# A minibinder against a DjlA N-terminal domain

The starting design is an 87-residue helical minibinder set against a co-chaperone DjlA N-terminal domain-containing protein from Magnetospirillum. All structures and binding outcomes here are computational estimates, and none has been measured.

Target sequence: MTPTDLTFDQCKAIAIFAFHMMVADHKAVQAEVRRVDWLEKQLGVEGKIAPAEYFAEPDIALFPDSRSRVALLAELYQVALADGYEHPDEHALLKRLIKAFLLPSITMSALNDWAHRPADSRPPLFEAVPLH

Starting binder: SLAVKLLLEAVDAHRDFLISNGVMTEKEFDDVYKAVKKKAEEKVEKARRAGRELSEEEYDDIYHLQVASSALFELPLQKRLRALGLN

Computed backbone of the complex, before any changes:
Amino acid sequence: MTPTDLTFDQCKAIAIFAFHMMVADHKAVQAEVRRVDWLEKQLGVEGKIAPAEYFAEPDIALFPDSRSRVALLAELYQVALADGYEHPDEHALLKRLIKAFLLPSITMSALNDWAHRPADSRPPLFEAVPLH
Amino acid sequence: SLAVKLLLEAVDAHRDFLISNGVMTEKEFDDVYKAVKKKAEEKVEKARRAGRELSEEEYDDIYHLQVASSALFELPLQKRLRALGLN
Repeated sequence: MTPTDLTFDQCKAIAIFAFHMMVADHKAVQAEVRRVDWLEKQLGVEGKIAPAEYFAEPDIALFPDSRSRVALLAELYQVALADGYEHPDEHALLKRLIKAFLLPSITMSALNDWAHRPADSRPPLFEAVPLH
Repeated sequence: SLAVKLLLEAVDAHRDFLISNGVMTEKEFDDVYKAVKKKAEEKVEKARRAGRELSEEEYDDIYHLQVASSALFELPLQKRLRALGLN
């Protein structure tokens, strides 16, 4: 996913949400910490999040449109799958976001299918996932 | 309360290591410590105002802050180790 469609604040929020997902089960494993570190690099926010900022869940109002909401969920689906969730929508944080965002079921189905594809065979996110 | 005291002692035990090895600045660590302390004390104050003991969920939330702080300290530590070629 490219960060060109997201604001800097949205990219920071995605990384902080990913951190909240990582710590939600009361376990901190090195692979998951490295996943968040890698995500920060891909989003261009490495070194830009003060350590204390991780302790507040980001405001979902930062993601007002379908495109930004799908971008956030796509990143978090990938984190959940890397953590071993077969069904990312069963993760408590993702359940809350999906309920709050109210995206069409066709959008959510396409997102789920996209996230389950091997990384080297995924098409660009917004070619695969209808936004309507 | 004892839960909050134990939490803050566990967090503070990392201070000298993180600062002396250049993993965090003193300000960054102190800001994390204050954020953890504030969140833990909010749970205790809520229970105190209600005239009750901490619930099991509130104890779990306080433990979660310890886990979260440990994970958070690991992020900059891994970056520092890579910068030094030790990882």

The binder's helix 3 supplies most of the interface, running from the target's Val23 and His26, across Phe19 and Val33, to Asp37, Glu40 and Glu46. Helix 2 lies against the target's Pro51 and Phe55. Each variant mutates one binder residue in the parent sequence, meaning the best design so far.

## Helix 3, the acidic patch and Phe55

The first mutation, Q78L, replaces a glutamine that only grazes the target's Gln30. It likely makes the binder tighter than the starting design. Leu78 rests against the target's Arg34 and Asp37, and probably helps by covering the nonpolar parts of these charged side chains. Although binder His64 loses its hydrogen bond to the backbone of target Val23, this variant becomes the parent sequence.

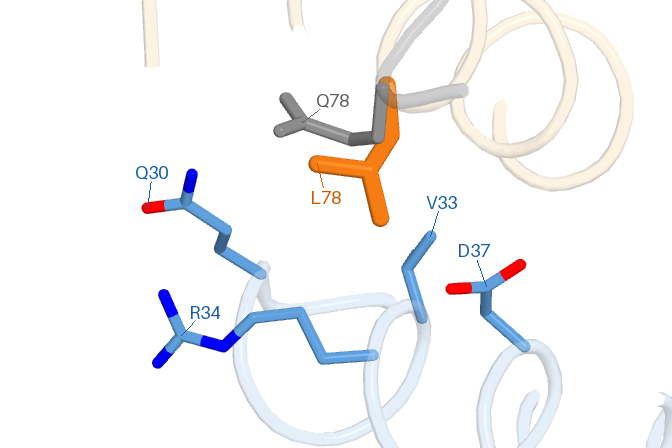
Q78L with target Gln30, Val33, Arg34 and Asp37, showing the old side chain in gray, the new one in orange and target residues in blue. The close-ups each come from a single predicted structure, whose polar contacts are dashed; the description keeps to bonds found in a majority of the models.

Next door, K79R changes a lysine that forms a salt bridge with target Glu40 and touches Glu46. Against the parent sequence, the variant is predicted to bind much more tightly. Arg79 pairs with the target's Asp37, Glu40 and Glu46 together. Its broad guanidinium group donates hydrogen bonds in several directions, which plausibly suits clustered carboxylates better than lysine's single amino group. K79R is carried forward.

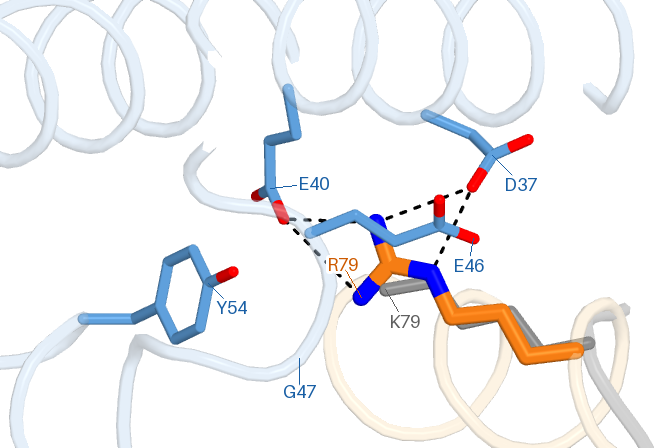
K79R with target Asp37, Glu40, Glu46, Gly47 and Tyr54.

S69A removes the hydroxyl from a serine at the fringe of target Phe55. The mutation is expected to leave the binder about as potent as the parent sequence. Ala69 now lies against that ring, while binder Tyr63 loses contact with target His26. The small gain may be offset or simply too slight to matter, and Ser69 stays.

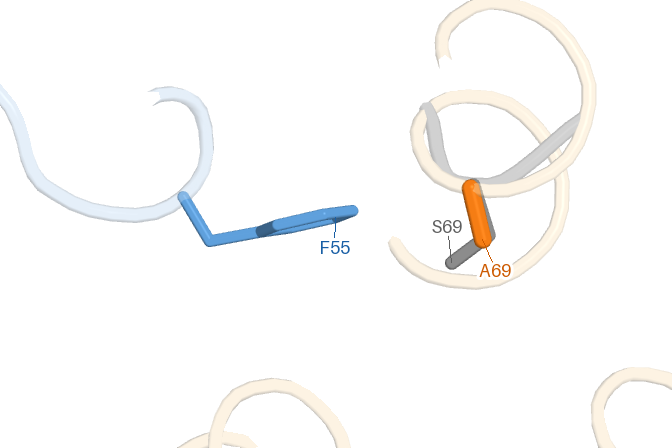
S69A beside target Phe55.

R82K shortens an arginine that bridges to target Asp37 and Glu46 while sitting near the like charge of Lys41. This variant is a weaker predicted binder than the parent sequence, so Arg82 is retained. Lys82 keeps only the Asp37 salt bridge. As at position 79, arginine's reach and shape seem to matter beyond its charge, here even outweighing any repulsion from Lys41.

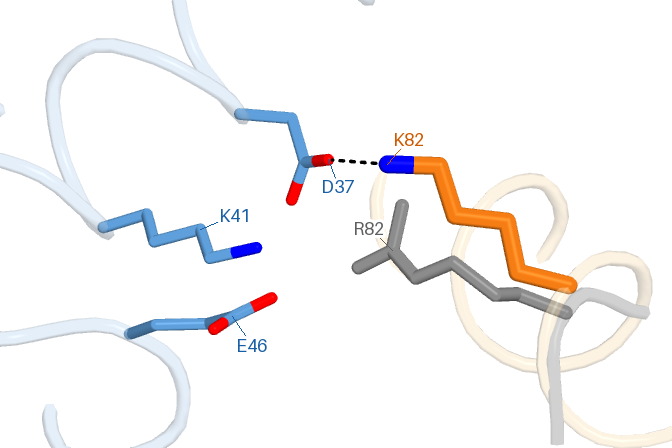
R82K with target Asp37, Lys41 and Glu46.

## Around the target's Val23 and Pro51

A68W puts the largest side chain in place of an alanine touching target Val23. It likely makes the binder neither tighter nor looser, and is not adopted. Trp68 spreads over the target's Phe19, His20, Val23 and Phe55, but binder Tyr63, His64 and Leu72 give up contacts with target His26, Val23 and Pro51, respectively. The ring may gain its surface at its neighbors' expense.

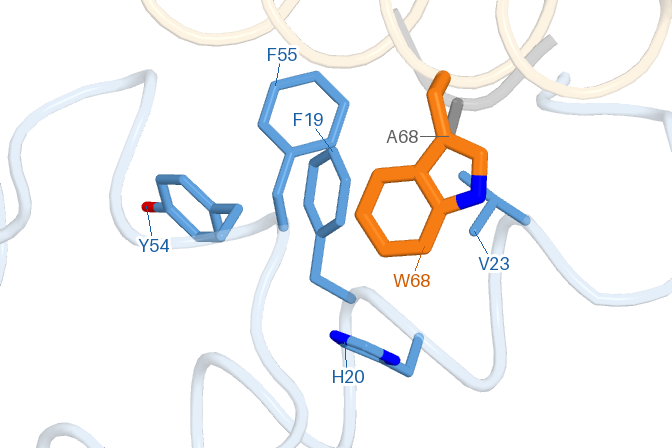
A68W with target Phe19, His20, Val23, Tyr54 and Phe55.

On helix 2, D31I replaces an aspartate that scarcely reaches target Ala52. The variant is predicted to bind far more weakly than the parent sequence and is dropped. Ile31 is just as distant, while binder Glu28 loses target Pro51 and binder Val67 picks up target Val23. These shifts hardly explain so large an effect. Leaving a hydrophobic group exposed where a charge used to be may be part of it.

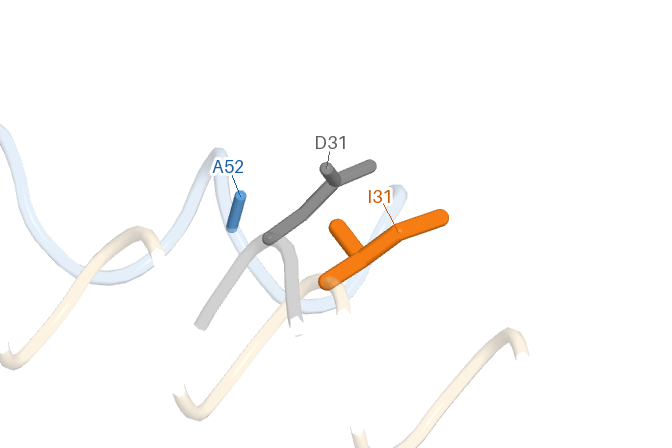
D31I near target Ala52.

P76L replaces a proline within helix 3 that has no lasting contact with the target. The mutation is expected to make the binder much more potent than the parent sequence. Leu76 reaches target Pro51, adding nonpolar contact. It also restores the backbone NH that proline lacks, which may steady the helix, although the two effects cannot be separated here. The parent sequence now carries Q78L, K79R and P76L.

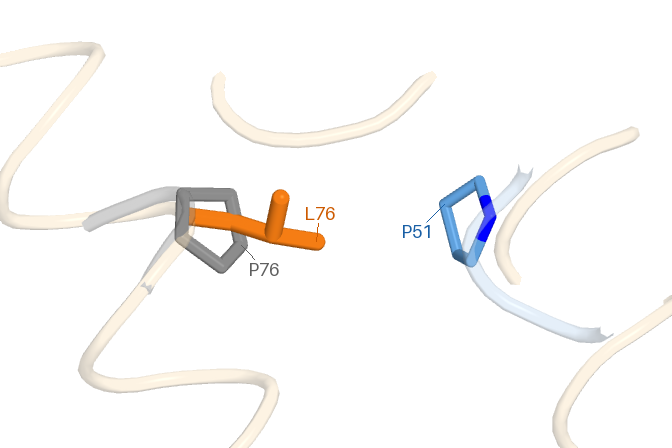
P76L beside target Pro51.

E28D trims one methylene from a helix 2 glutamate that leans on target Pro51. In the prediction, the variant binds about as effectively as the parent sequence. Asp28 keeps both the contact and the charge, so the extra length appears unimportant. Glu28 remains.

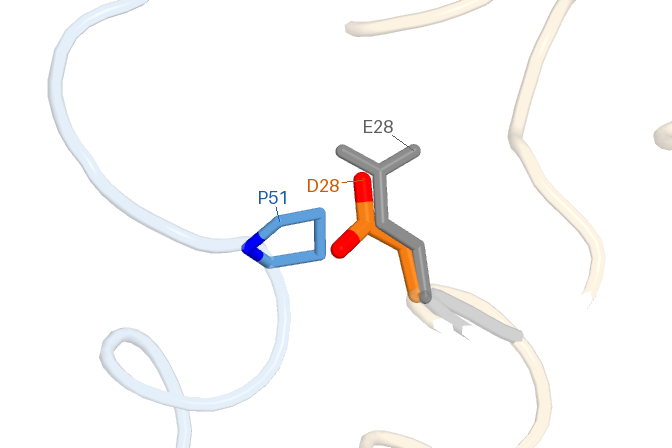
E28D beside target Pro51.

## Helix 3 over the target's Phe19, Val33 and Asp37

E74D makes the same shortening in a glutamate lying against target Val33. It likely leaves binding neither tighter nor looser, and the parent sequence is unchanged. Asp74 still touches Val33. Neither acid forms a salt bridge with the target, so there is probably no precise geometry to disturb.

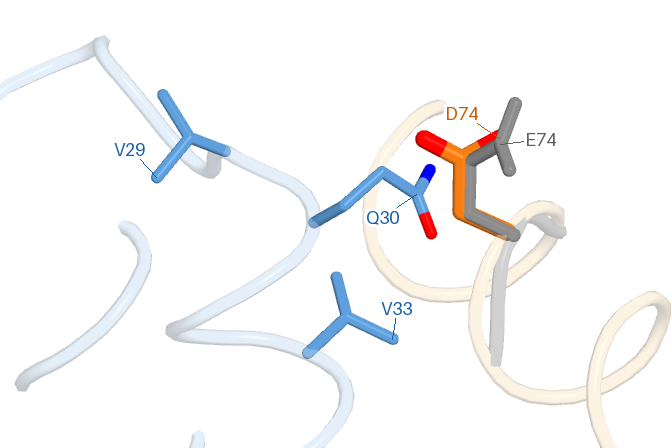
E74D with target Val29, Gln30 and Val33.

A68T introduces a small, branched, polar residue where alanine now touches target Val23 and Phe55. Variant and parent sequence are predicted to bind about the same, so Ala68 stays. Thr68 keeps Phe55 and trades Val23 for Phe19. With tryptophan also tolerated, this position seems able to rearrange its contacts at little cost or benefit.

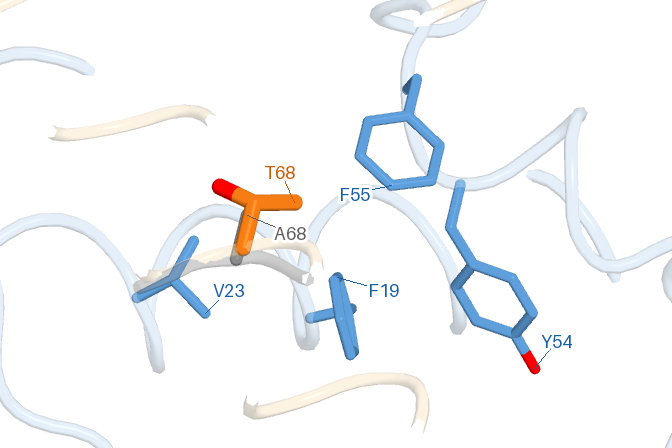
A68T with target Phe19, Val23, Tyr54 and Phe55.

L72H alters a leucine nestled among the target's Phe19, Pro51, Tyr54 and Phe55. The mutation is expected to make the binder far less potent, and is rejected. His72 loses Phe55, while binder Val32 and Leu76 lose target Ala52 and Pro51, respectively. New contacts elsewhere, including a salt bridge from binder Arg79 to target Glu46, do not compensate. A flat, polar imidazole probably fits this hydrophobic cluster poorly and is costly to remove from water.

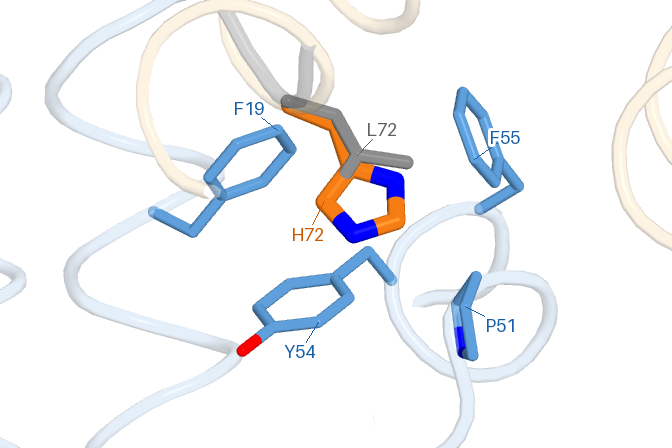
L72H with target Phe19, Pro51, Tyr54 and Phe55.

L78M substitutes a more flexible chain for the leucine on target Arg34 and Asp37. The variant is predicted to be about as effective a binder as the parent sequence, which keeps Leu78. Met78 holds Asp37 and swaps Arg34 for Val33, while binder Ala68 and Leu75 lose target Val23 and Tyr54, respectively. Nonpolar bulk seems to matter more at this position than exact shape.

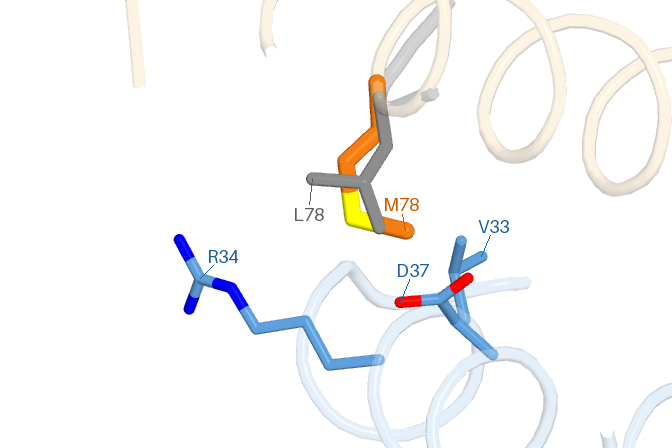
L78M with target Val33, Arg34 and Asp37.

L75D places a carboxylate where leucine touches the target's Val33, Asp37 and Tyr54. It likely makes the binder far looser than the parent sequence, and is discarded. Asp75 retains Val33 but brings its negative charge close to Asp37. Binder Leu78 also comes away from target Arg34 and Asp37, and binder Ala71 from target Phe19. Repulsion and lost hydrophobic packing probably act together.

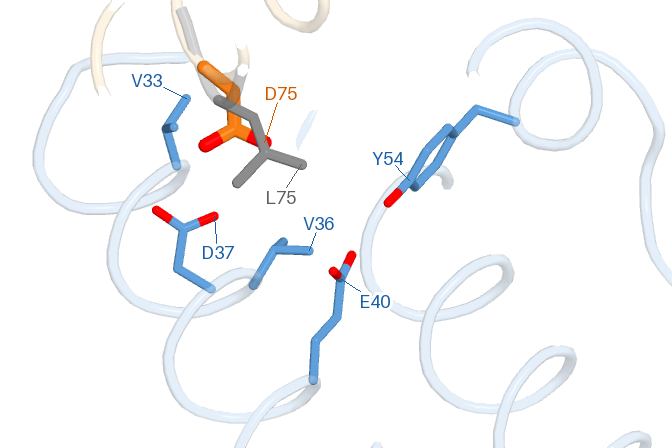
L75D with target Val33, Val36, Asp37, Glu40 and Tyr54.

One helical turn earlier, A71E adds an acid in place of an alanine on target Phe19. The variant and the parent sequence are computed to bind about equally, and the mutation is not kept. Glu71 lies along the target's Phe19, Val23 and Val29, with its charge near Glu32. The added packing may balance the repulsion, or the position may simply be forgiving.

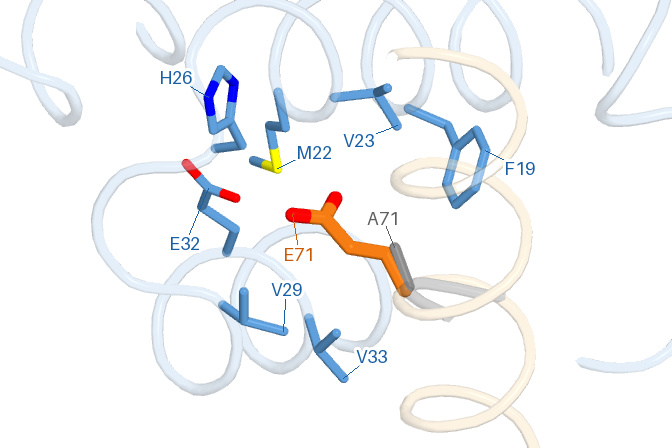
A71E with target Phe19, Met22, Val23, His26, Val29, Glu32 and Val33.

A71M replaces that same alanine on target Phe19 with a long, uncharged side chain. Predicted potency stays about level with the parent sequence, so Ala71 remains. Met71 reaches the target's Phe19, Met22 and Val23, while binder His64 stops packing against target His26. Since extra contact brings no clear gain even without a charge, a forgiving position is the simpler reading of both variants.

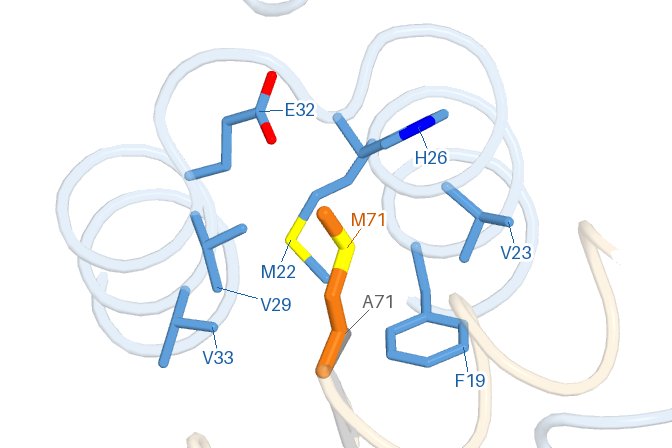
A71M with target Phe19, Met22, Val23, His26, Val29, Glu32 and Val33.

R79T removes an arginine that, in the current parent sequence, bridges to target Asp37 and Glu40 and rests on Glu46. The variant is a weaker predicted binder and is set aside. Thr79 touches Asp37 and Glu46 but cannot form salt bridges. Together with the lysine comparison, this suggests that the patch favors a long cation able to engage several acids at once.

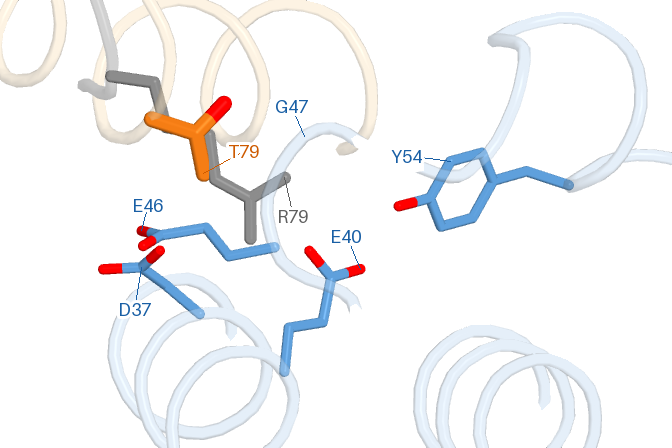
R79T with target Asp37, Glu40, Glu46, Gly47 and Tyr54.

## What the target wants

The best design combines P76L, Q78L and K79R. It is predicted to bind far better than the starting design, with a confidently modelled interface.

Final binder: SLAVKLLLEAVDAHRDFLISNGVMTEKEFDDVYKAVKKKAEEKVEKARRAGRELSEEEYDDIYHLQVASSALFELLLLRRLRALGLN

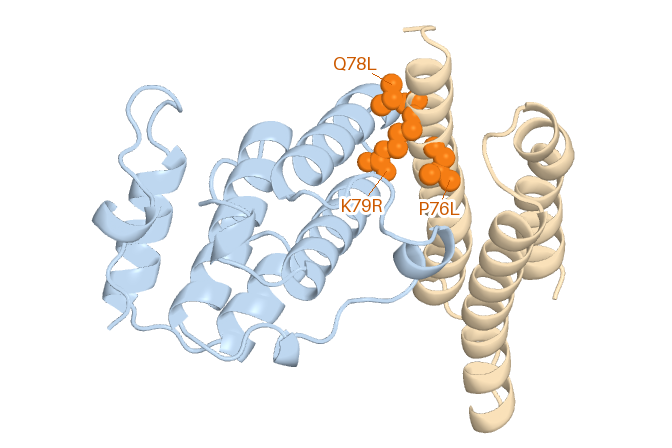
The final complex, with the target in pale blue, the binder in pale orange and side chains that differ from the start as orange spheres.

The predictions favor a hydrophobic stripe on helix 3 that leads into a pair of arginines. Binder Leu72 sits in the target's Phe19, Pro51, Tyr54 and Phe55 cluster, with Leu75 covering target Val33 and Tyr54. Leucine is strongly preferred over proline at binder position 76, and either leucine or methionine serves at 78. At 79 and 82, arginine is favored over lysine against the target's Asp37, Glu40 and Glu46.

Binder Val32, Val36 and Lys39 contact target Phe55, and binder His64 hydrogen-bonds to target Val23 and His26, though their importance is untested. Binder positions 28, 68, 69, 71 and 74 accept the substitutions tried without clear predicted benefit, so more contact alone is a poor guide. The predictions argue against a polar ring at 72, an acid at 75 beside target Asp37, and losing either arginine. They also disfavor isoleucine in place of binder Asp31, a reminder that a residue can matter while making almost no contact.